# Working through a nanobody interface on 4a-hydroxytetrahydrobiopterin dehydratase

The starting design is a 120-residue nanobody (VHH) that sits against a helix and a strand of 4a-hydroxytetrahydrobiopterin dehydratase from Pseudomonadota. All structures and binding effects here are computed, not measured.

Target: MNDDFQGWERRDKPPTLFRRFAFAQYAQTRAFLDALSALSEEIQRHPQNINFGTTYVNITIGAVDDTALSAEDEQFAGRIAALAERGE

Starting nanobody: QVQLQESGGGLVQPGGSLRLSCAASGSTSGIKNRGWYRQDPGKGRELVALITNFGMPMYAGSVKGRFTISRDNAKNTVYLEMSSLKPEDTAVYYCNAKRQRRGEPSEDFWGQGTQVTVSS

In silico complex, binder last:
Amino acid sequence: MNDDFQGWERRDKPPTLFRRFAFAQYAQTRAFLDALSALSEEIQRHPQNINFGTTYVNITIGAVDDTALSAEDEQFAGRIAALAERGE
Amino acid sequence: QVQLQESGGGLVQPGGSLRLSCAASGSTSGIKNRGWYRQDPGKGRELVALITNFGMPMYAGSVKGRFTISRDNAKNTVYLEMSSLKPEDTAVYYCNAKRQRRGEPSEDFWGQGTQVTVSS
């Protein structure tokens, strides 16, 4: 069992948070991508990696090197999760 | 009115590379995300990649690690660098721009499409 942070999987090497978000259909998946784009622009941060399919979005937060996760990374993860819960 | 023009499609062997370009002209105020979709005959359009105004890329899992989206804001152009191409990447590729303004429905604009064929 991996250590979780508010629904995110903690990974090592490098230290990152990973989460797969699932949606019922493409319209919700695309709406989430648009909301994520708006949030990232607002706070001037973006995930290390975003990949998606018709009904999912996988997000990795953290540096590509061994830099430790910051409080800002964790706050960002929390805000992203809130977008998915509100159905954006 | 926003006009989008794709270029760079063609026939290529498996493992090959292509670079698609999408130039935007006209009233581009309010354009947020630019992207690429592709469509197989008889199927709906599939989102392949998106990029935001500040350069945040997003990729379909099927093309991650092989495709790179980028933009040149001075030329009002987005690019899709496609490498390690597979027969399943064969499709008509459409560029897309989405206008989002406060208090208005979003608008999608599309190019005419450019054919990419990956075949030996």
């Amino acid at each position: 069992m991996n250590d979780d942070f508010q629904g995110w999987e903690r990974r090592d090497k490098p230290p990152t948070l990973f989460r797969r978000f699932a949606f019922a259909q493409y319209a919700q998946t695309r709406a989430f991508l648009d909301a994520l784009s708006a949030l990232s622009e607002e706070i001037q941060r973006h995930p290390q990696n975003i990949n998606f399919g018709t009904t999912y979005v996988n997000i990795t937060i953290g540096a590509v090197d061994d830099t430790a996760l910051s409080a800002e990374d964790e706050q960002f993860a929390g805000r992203i999760a809130a977008l998915a819960e509100r159905g954006e | 009115q926003v006009q989008l023009q794709e270029s760079g499609g063609g026939l290529v062997q498996p493992g090959g590379s292509l670079r698609l370009s999408c130039a935007a002209s006209g009233s581009t105020s309010g354009i947020k995300n630019r992207g690429w979709y592709r469509q197989d005959p008889g199927k709906g359009r599939e989102l392949v990649a998106l990029i935001t105004n500040f350069g945040m890329p997003m990729y379909a899992g099927s093309v991650k690690g092989r495709f790179t989206i980028s933009r040149d804001n001075a030329k009002n152009t987005v690019y899709l660098e496609m490498s390690s191409l597979k027969p399943e990447d064969t499709a008509v590729y459409y560029c897309n721009a989405k206008r989002q303004r406060r208090g208005e429905p979003s608008e999608d604009f599309w190019g005419q499409g450019t054919q990419v064929t990956v075949s030996s």

Numbering runs sequentially along each chain, without an antibody scheme. The binder's Y59 and G61 make backbone hydrogen bonds to the target strand carrying I50 and F52. Binder L50, T52, F54, M56 and M58, all in CDR2, pack along the target surface, while binder N33, Y37 and K98 make polar contacts with the helix. Each step starts from the best design so far, the incumbent.

## Step 1: L50N, T52Y, Y59F

Between the incumbent and the L50N, T52Y, Y59F variant, the incumbent is predicted to bind far better. Binder L50 packs against target R30 and L33, and binder T52 against target S37. Making the first polar and the second bulky could spoil that fit, but the variant has no reliable pose and the three changes cannot be separated.

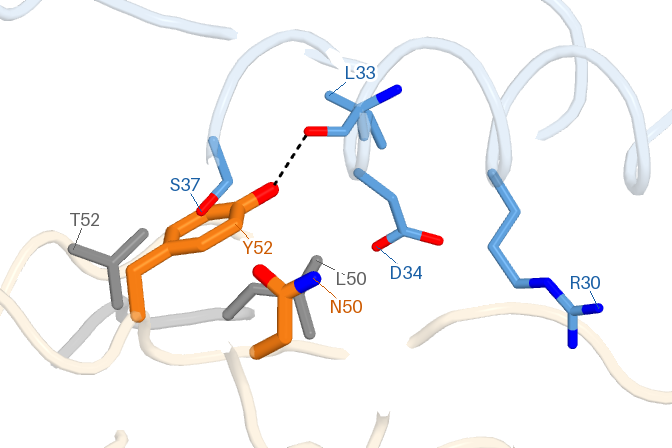
T52Y and L50N near target R30, L33, D34 and S37, with old side chains gray, new ones orange and target residues blue. These views use one predicted model apiece and draw its polar contacts as dashes; the text goes by what most predictions agree on, which may be fewer bonds.

## Step 2: N33Q, Y59G, K98Y

With N33Q, Y59G and K98Y, predicted binding is far lower. Binder N33 and K98 both engage target D34 in the incumbent, and glycine at 59 may loosen the backbone that pairs with the target strand. Any of these could matter, and the model cannot place the variant with confidence.

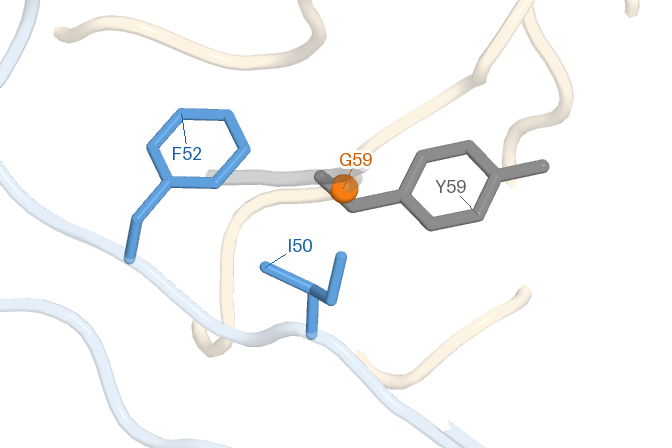
Y59G beside target I50 and F52.

## Step 3: P57Q

The P57Q variant is expected to roughly keep the incumbent's affinity. Either residue only grazes target I50. Binder N33 and T52 lose their contacts with target S37, at no evident cost. The incumbent stays.

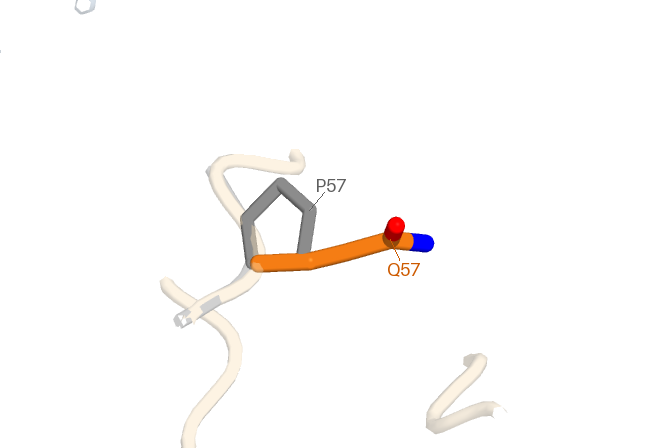
P57Q, with no target residue close enough to draw.

## Step 4: N33Q, M56E, Y59K

Together, N33Q, M56E and Y59K are predicted to leave a much poorer binder. Binder M56 lies against target S37, S40, H46 and I50, where burying a carboxylate could be costly. That is only a suspicion, given two accompanying changes and no dependable pose.

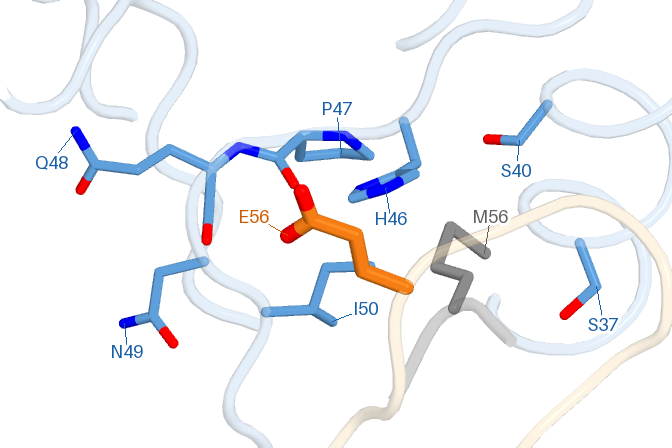
M56E laid onto the incumbent's pose, near target S37, S40, H46 and I50.

## Step 5: N96D

N96D makes for an essentially unchanged binder in the prediction. An acid near target R30 could in principle form a salt bridge, but this CDR3 position hardly reaches the arginine with either side chain. The change is not kept.

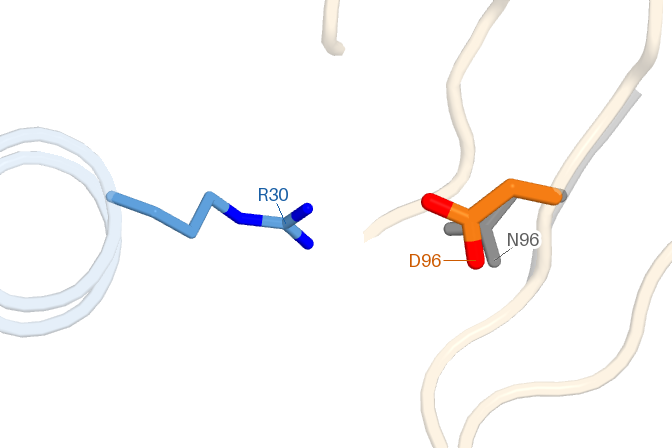
N96D and target R30.

## Step 6: L50D

For L50D, predicted binding heads sharply downward, and no convincing pose remains. The leucine rests on target R30 and L33. Despite the nearby positive charge, aspartate seems a poor substitute, probably because the site needs nonpolar packing.

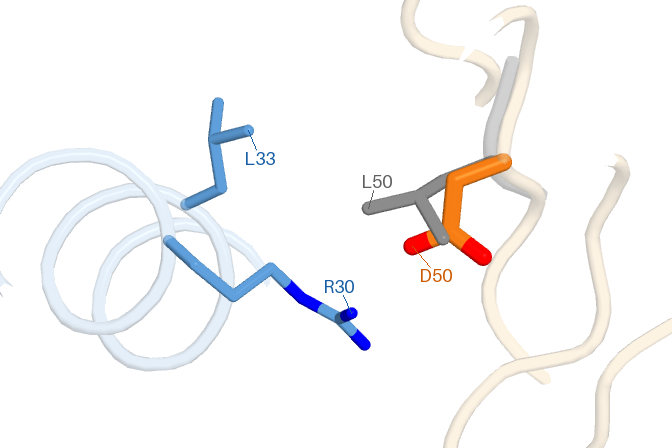
L50D laid onto the incumbent's pose, by target R30 and L33.

## Step 7: F54H, M58Y, Y59Q

Set against the F54H, M58Y, Y59Q variant, the incumbent is by far the better predicted binder. Binder M58 fits against target L33, I50 and F52, a hydrophobic patch that a rigid tyrosine might overcrowd. Without a trustworthy pose or separate changes, the cause stays open.

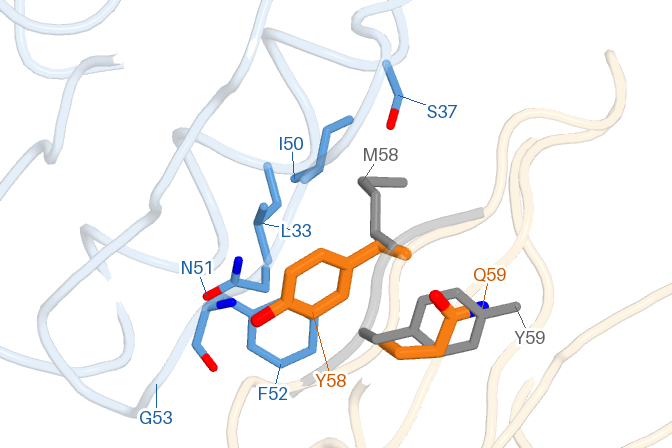
M58Y and Y59Q laid onto the incumbent's pose, near target L33, I50, N51 and F52.

## Step 8: T52V

With T52V, computed binding is much lower and the placement becomes uncertain. Valine is close to threonine in shape, so the missing hydroxyl is the likely cause. The incumbent shows only packing on target S37 here, which does not fully explain the loss.

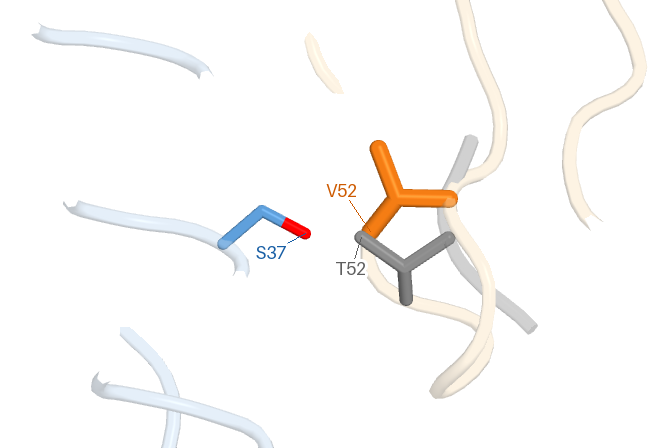
T52V next to target S37.

## Step 9: F54G

The F54G variant is predicted to gain affinity. The phenylalanine packs on target S40 and E41, whereas glycine hydrogen-bonds to E41 through its backbone. Binder T52 also gains a hydrogen bond to E41, while binder M56 loses its packing on target S37. Removing the ring apparently lets the loop satisfy the glutamate. F54G joins the incumbent.

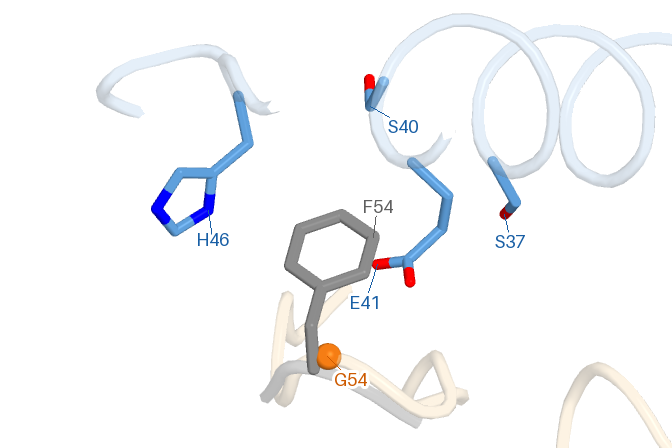
F54G with target S37, S40, E41 and H46.

## Step 10: N33L

N33L is predicted to leave the nanobody a far better binder. The asparagine's hydrogen bonds to target D34 and S37 give way to light contact with R30, D34 and S37. Binder K98 loses its salt bridge to D34, and binder L47 its packing on target Y26, but binder M56 now packs on target L36 and S37. The benefit may come from a reseated interface more than from the leucine's own contacts. N33L is carried forward.

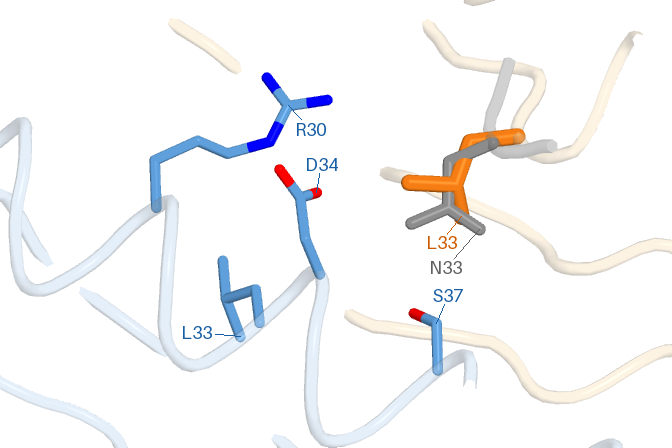
N33L facing target R30, L33, D34 and S37.

## Step 11: L33I, N53G, Y59F

Combining L33I, N53G and Y59F makes for a far worse predicted binder, with no settled pose. Binder L33 and N53 touch the target only lightly, and Y59 bonds through its backbone. Altered branching or loop flexibility could be responsible, but the contacts do not say.

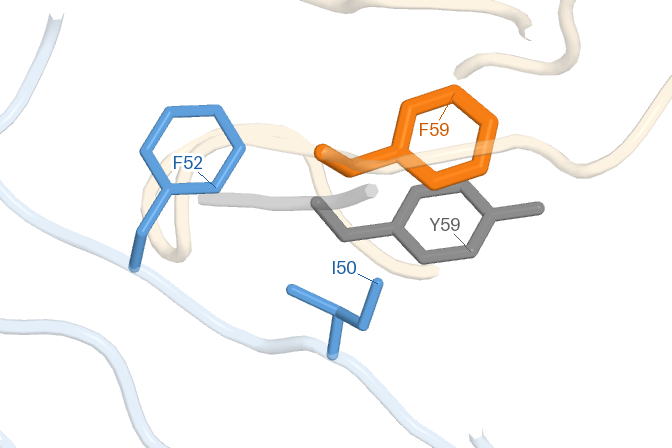
Y59F alongside target I50 and F52.

## Step 12: K98L

For K98L, the predicted direction is steeply downward. Leucine removes a positive charge close to target R30, which sounds helpful, and just brushes R30 and D34. The lysine's salt bridge is already absent in the incumbent, so these contacts do not account for the drop.

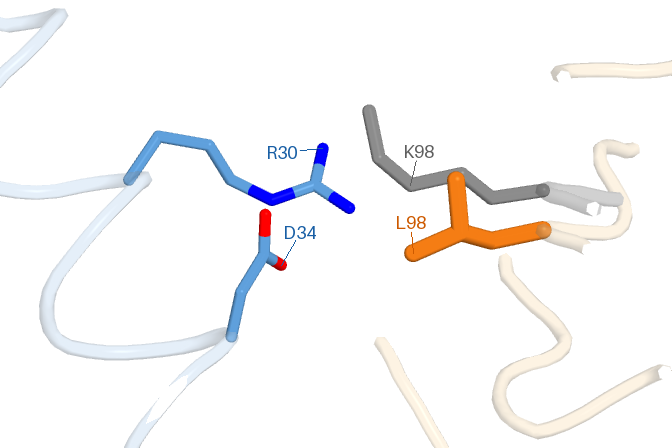
K98L near target R30 and D34.

## Step 13: G55D

Of the incumbent and the G55D variant, the incumbent is modelled as the better binder. Position 55 only skims target H46 either way, but binder T52 and G54 both lose their hydrogen bonds to target E41. Aspartate may distort the turn or repel the glutamate.

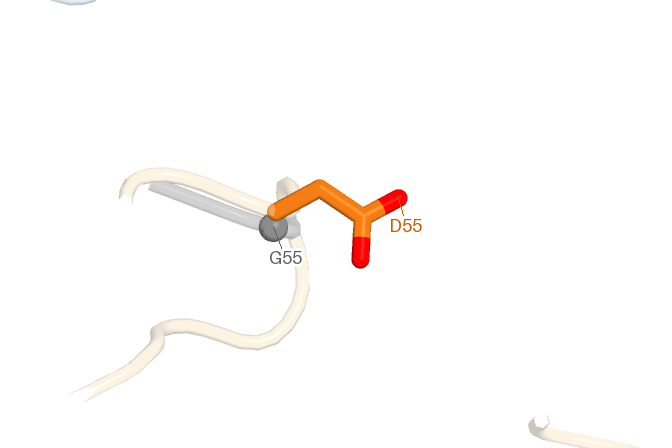
G55D, with no target residue near enough to be shown.

## Step 14: Y59W

With Y59W, expected binding is lower. The backbone hydrogen bonds to target I50 and F52 survive. The larger ring may fit less comfortably, though the contacts show no cause.

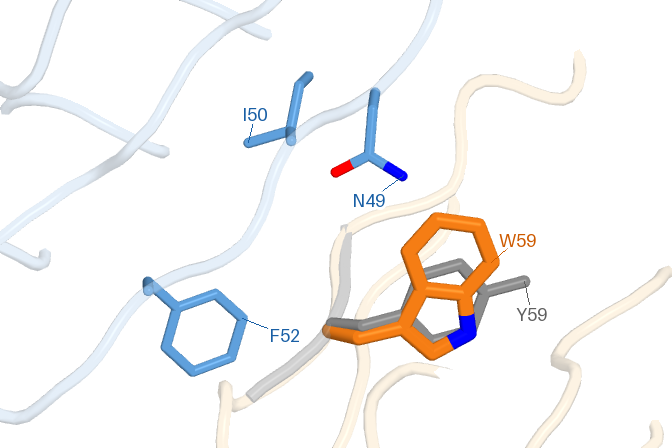
Y59W by target N49, I50 and F52.

## Step 15: G54R

The G54R variant is predicted to hold about the incumbent's affinity. Arginine keeps the backbone bond to target E41 and adds packing on E41 and Q44. Position 54 therefore need not be small, and the bond that both residues share is probably what counts. Glycine stays.

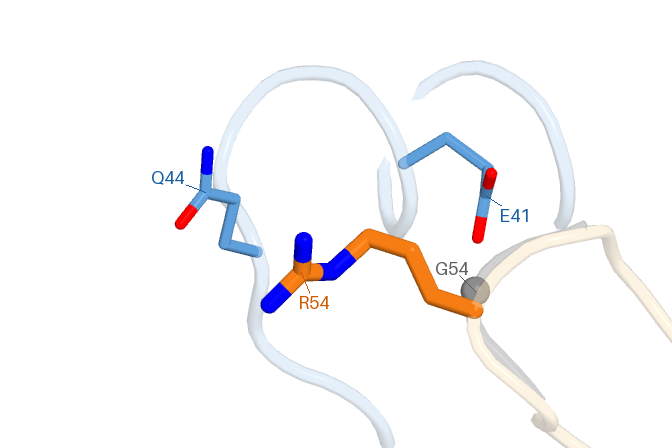
G54R with target E41 and Q44.

## Step 16: L33M

L33M is predicted to leave a far poorer binder, whose pose is unclear. Methionine is also hydrophobic, so leucine's particular shape seems to matter beside target R30, D34 and S37, light as its contacts are.

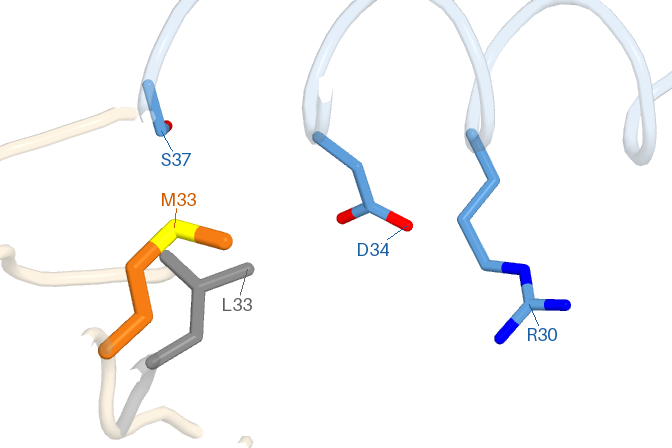
L33M near target R30, D34 and S37.

## Step 17: Y59I, K98L, S106Q

Y59I, K98L and S106Q together make for a better predicted binder, and all three are kept. Binder I59 preserves the backbone bonds to target I50 and F52, and isoleucine generally suits strands. Binder L98 only grazes target R30 and D34, and position 106 makes no steady contact before or after. Since K98L alone is strongly unfavorable in step 12, context evidently matters, but no single change can take the credit.

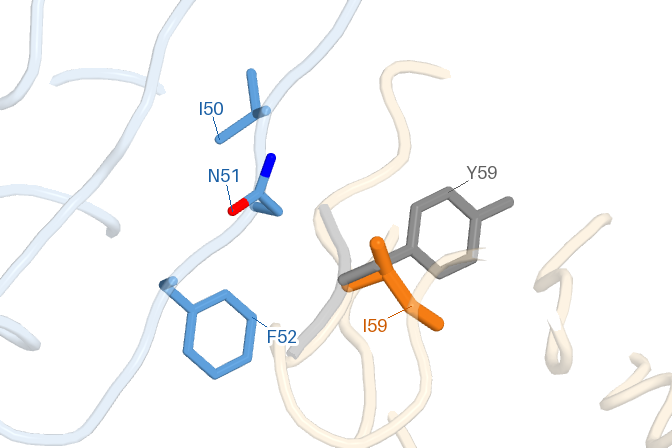
Y59I against target I50, N51 and F52.

## What this target wants

The best design carries N33L, F54G, Y59I, K98L and S106Q. It is predicted to bind far better than the start, with a confidently modelled interface.

Final nanobody: QVQLQESGGGLVQPGGSLRLSCAASGSTSGIKLRGWYRQDPGKGRELVALITNGGMPMIAGSVKGRFTISRDNAKNTVYLEMSSLKPEDTAVYYCNALRQRRGEPQEDFWGQGTQVTVSS

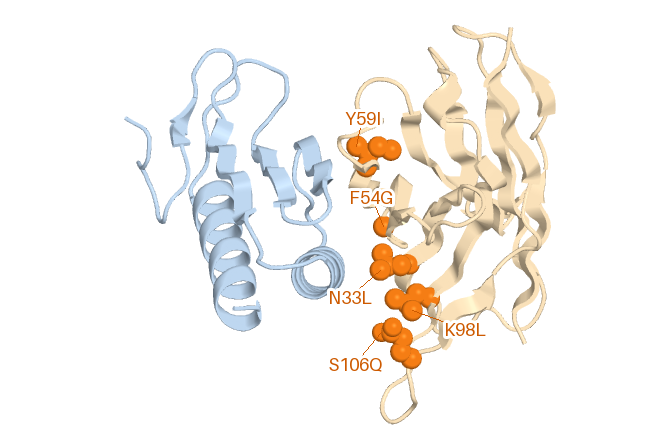
The final complex, with the target pale blue, the binder pale orange and the side chains that differ from the start as orange spheres.

The predictions favor a binder that pairs with the target strand at I50 and F52 through the backbone of positions 59 and 61. Around that pairing it keeps nonpolar side chains: binder L47 and A60 on target F52, binder M58 on target L33, I50 and F52, and binder M56 between the helix, H46 and I50.

Along the helix, they favor leucine at binder 33 against target S37, and hydrogen bonds to target E41 from binder T52 and the backbone of 54, where glycine or arginine serves. Binder Y37 retains its hydrogen bond to target R30.

They disfavor aspartate at binder 50 or 55, valine at 52, methionine at 33 and tryptophan at 59. Leucine at 98 is favored only in company with Y59I and S106Q.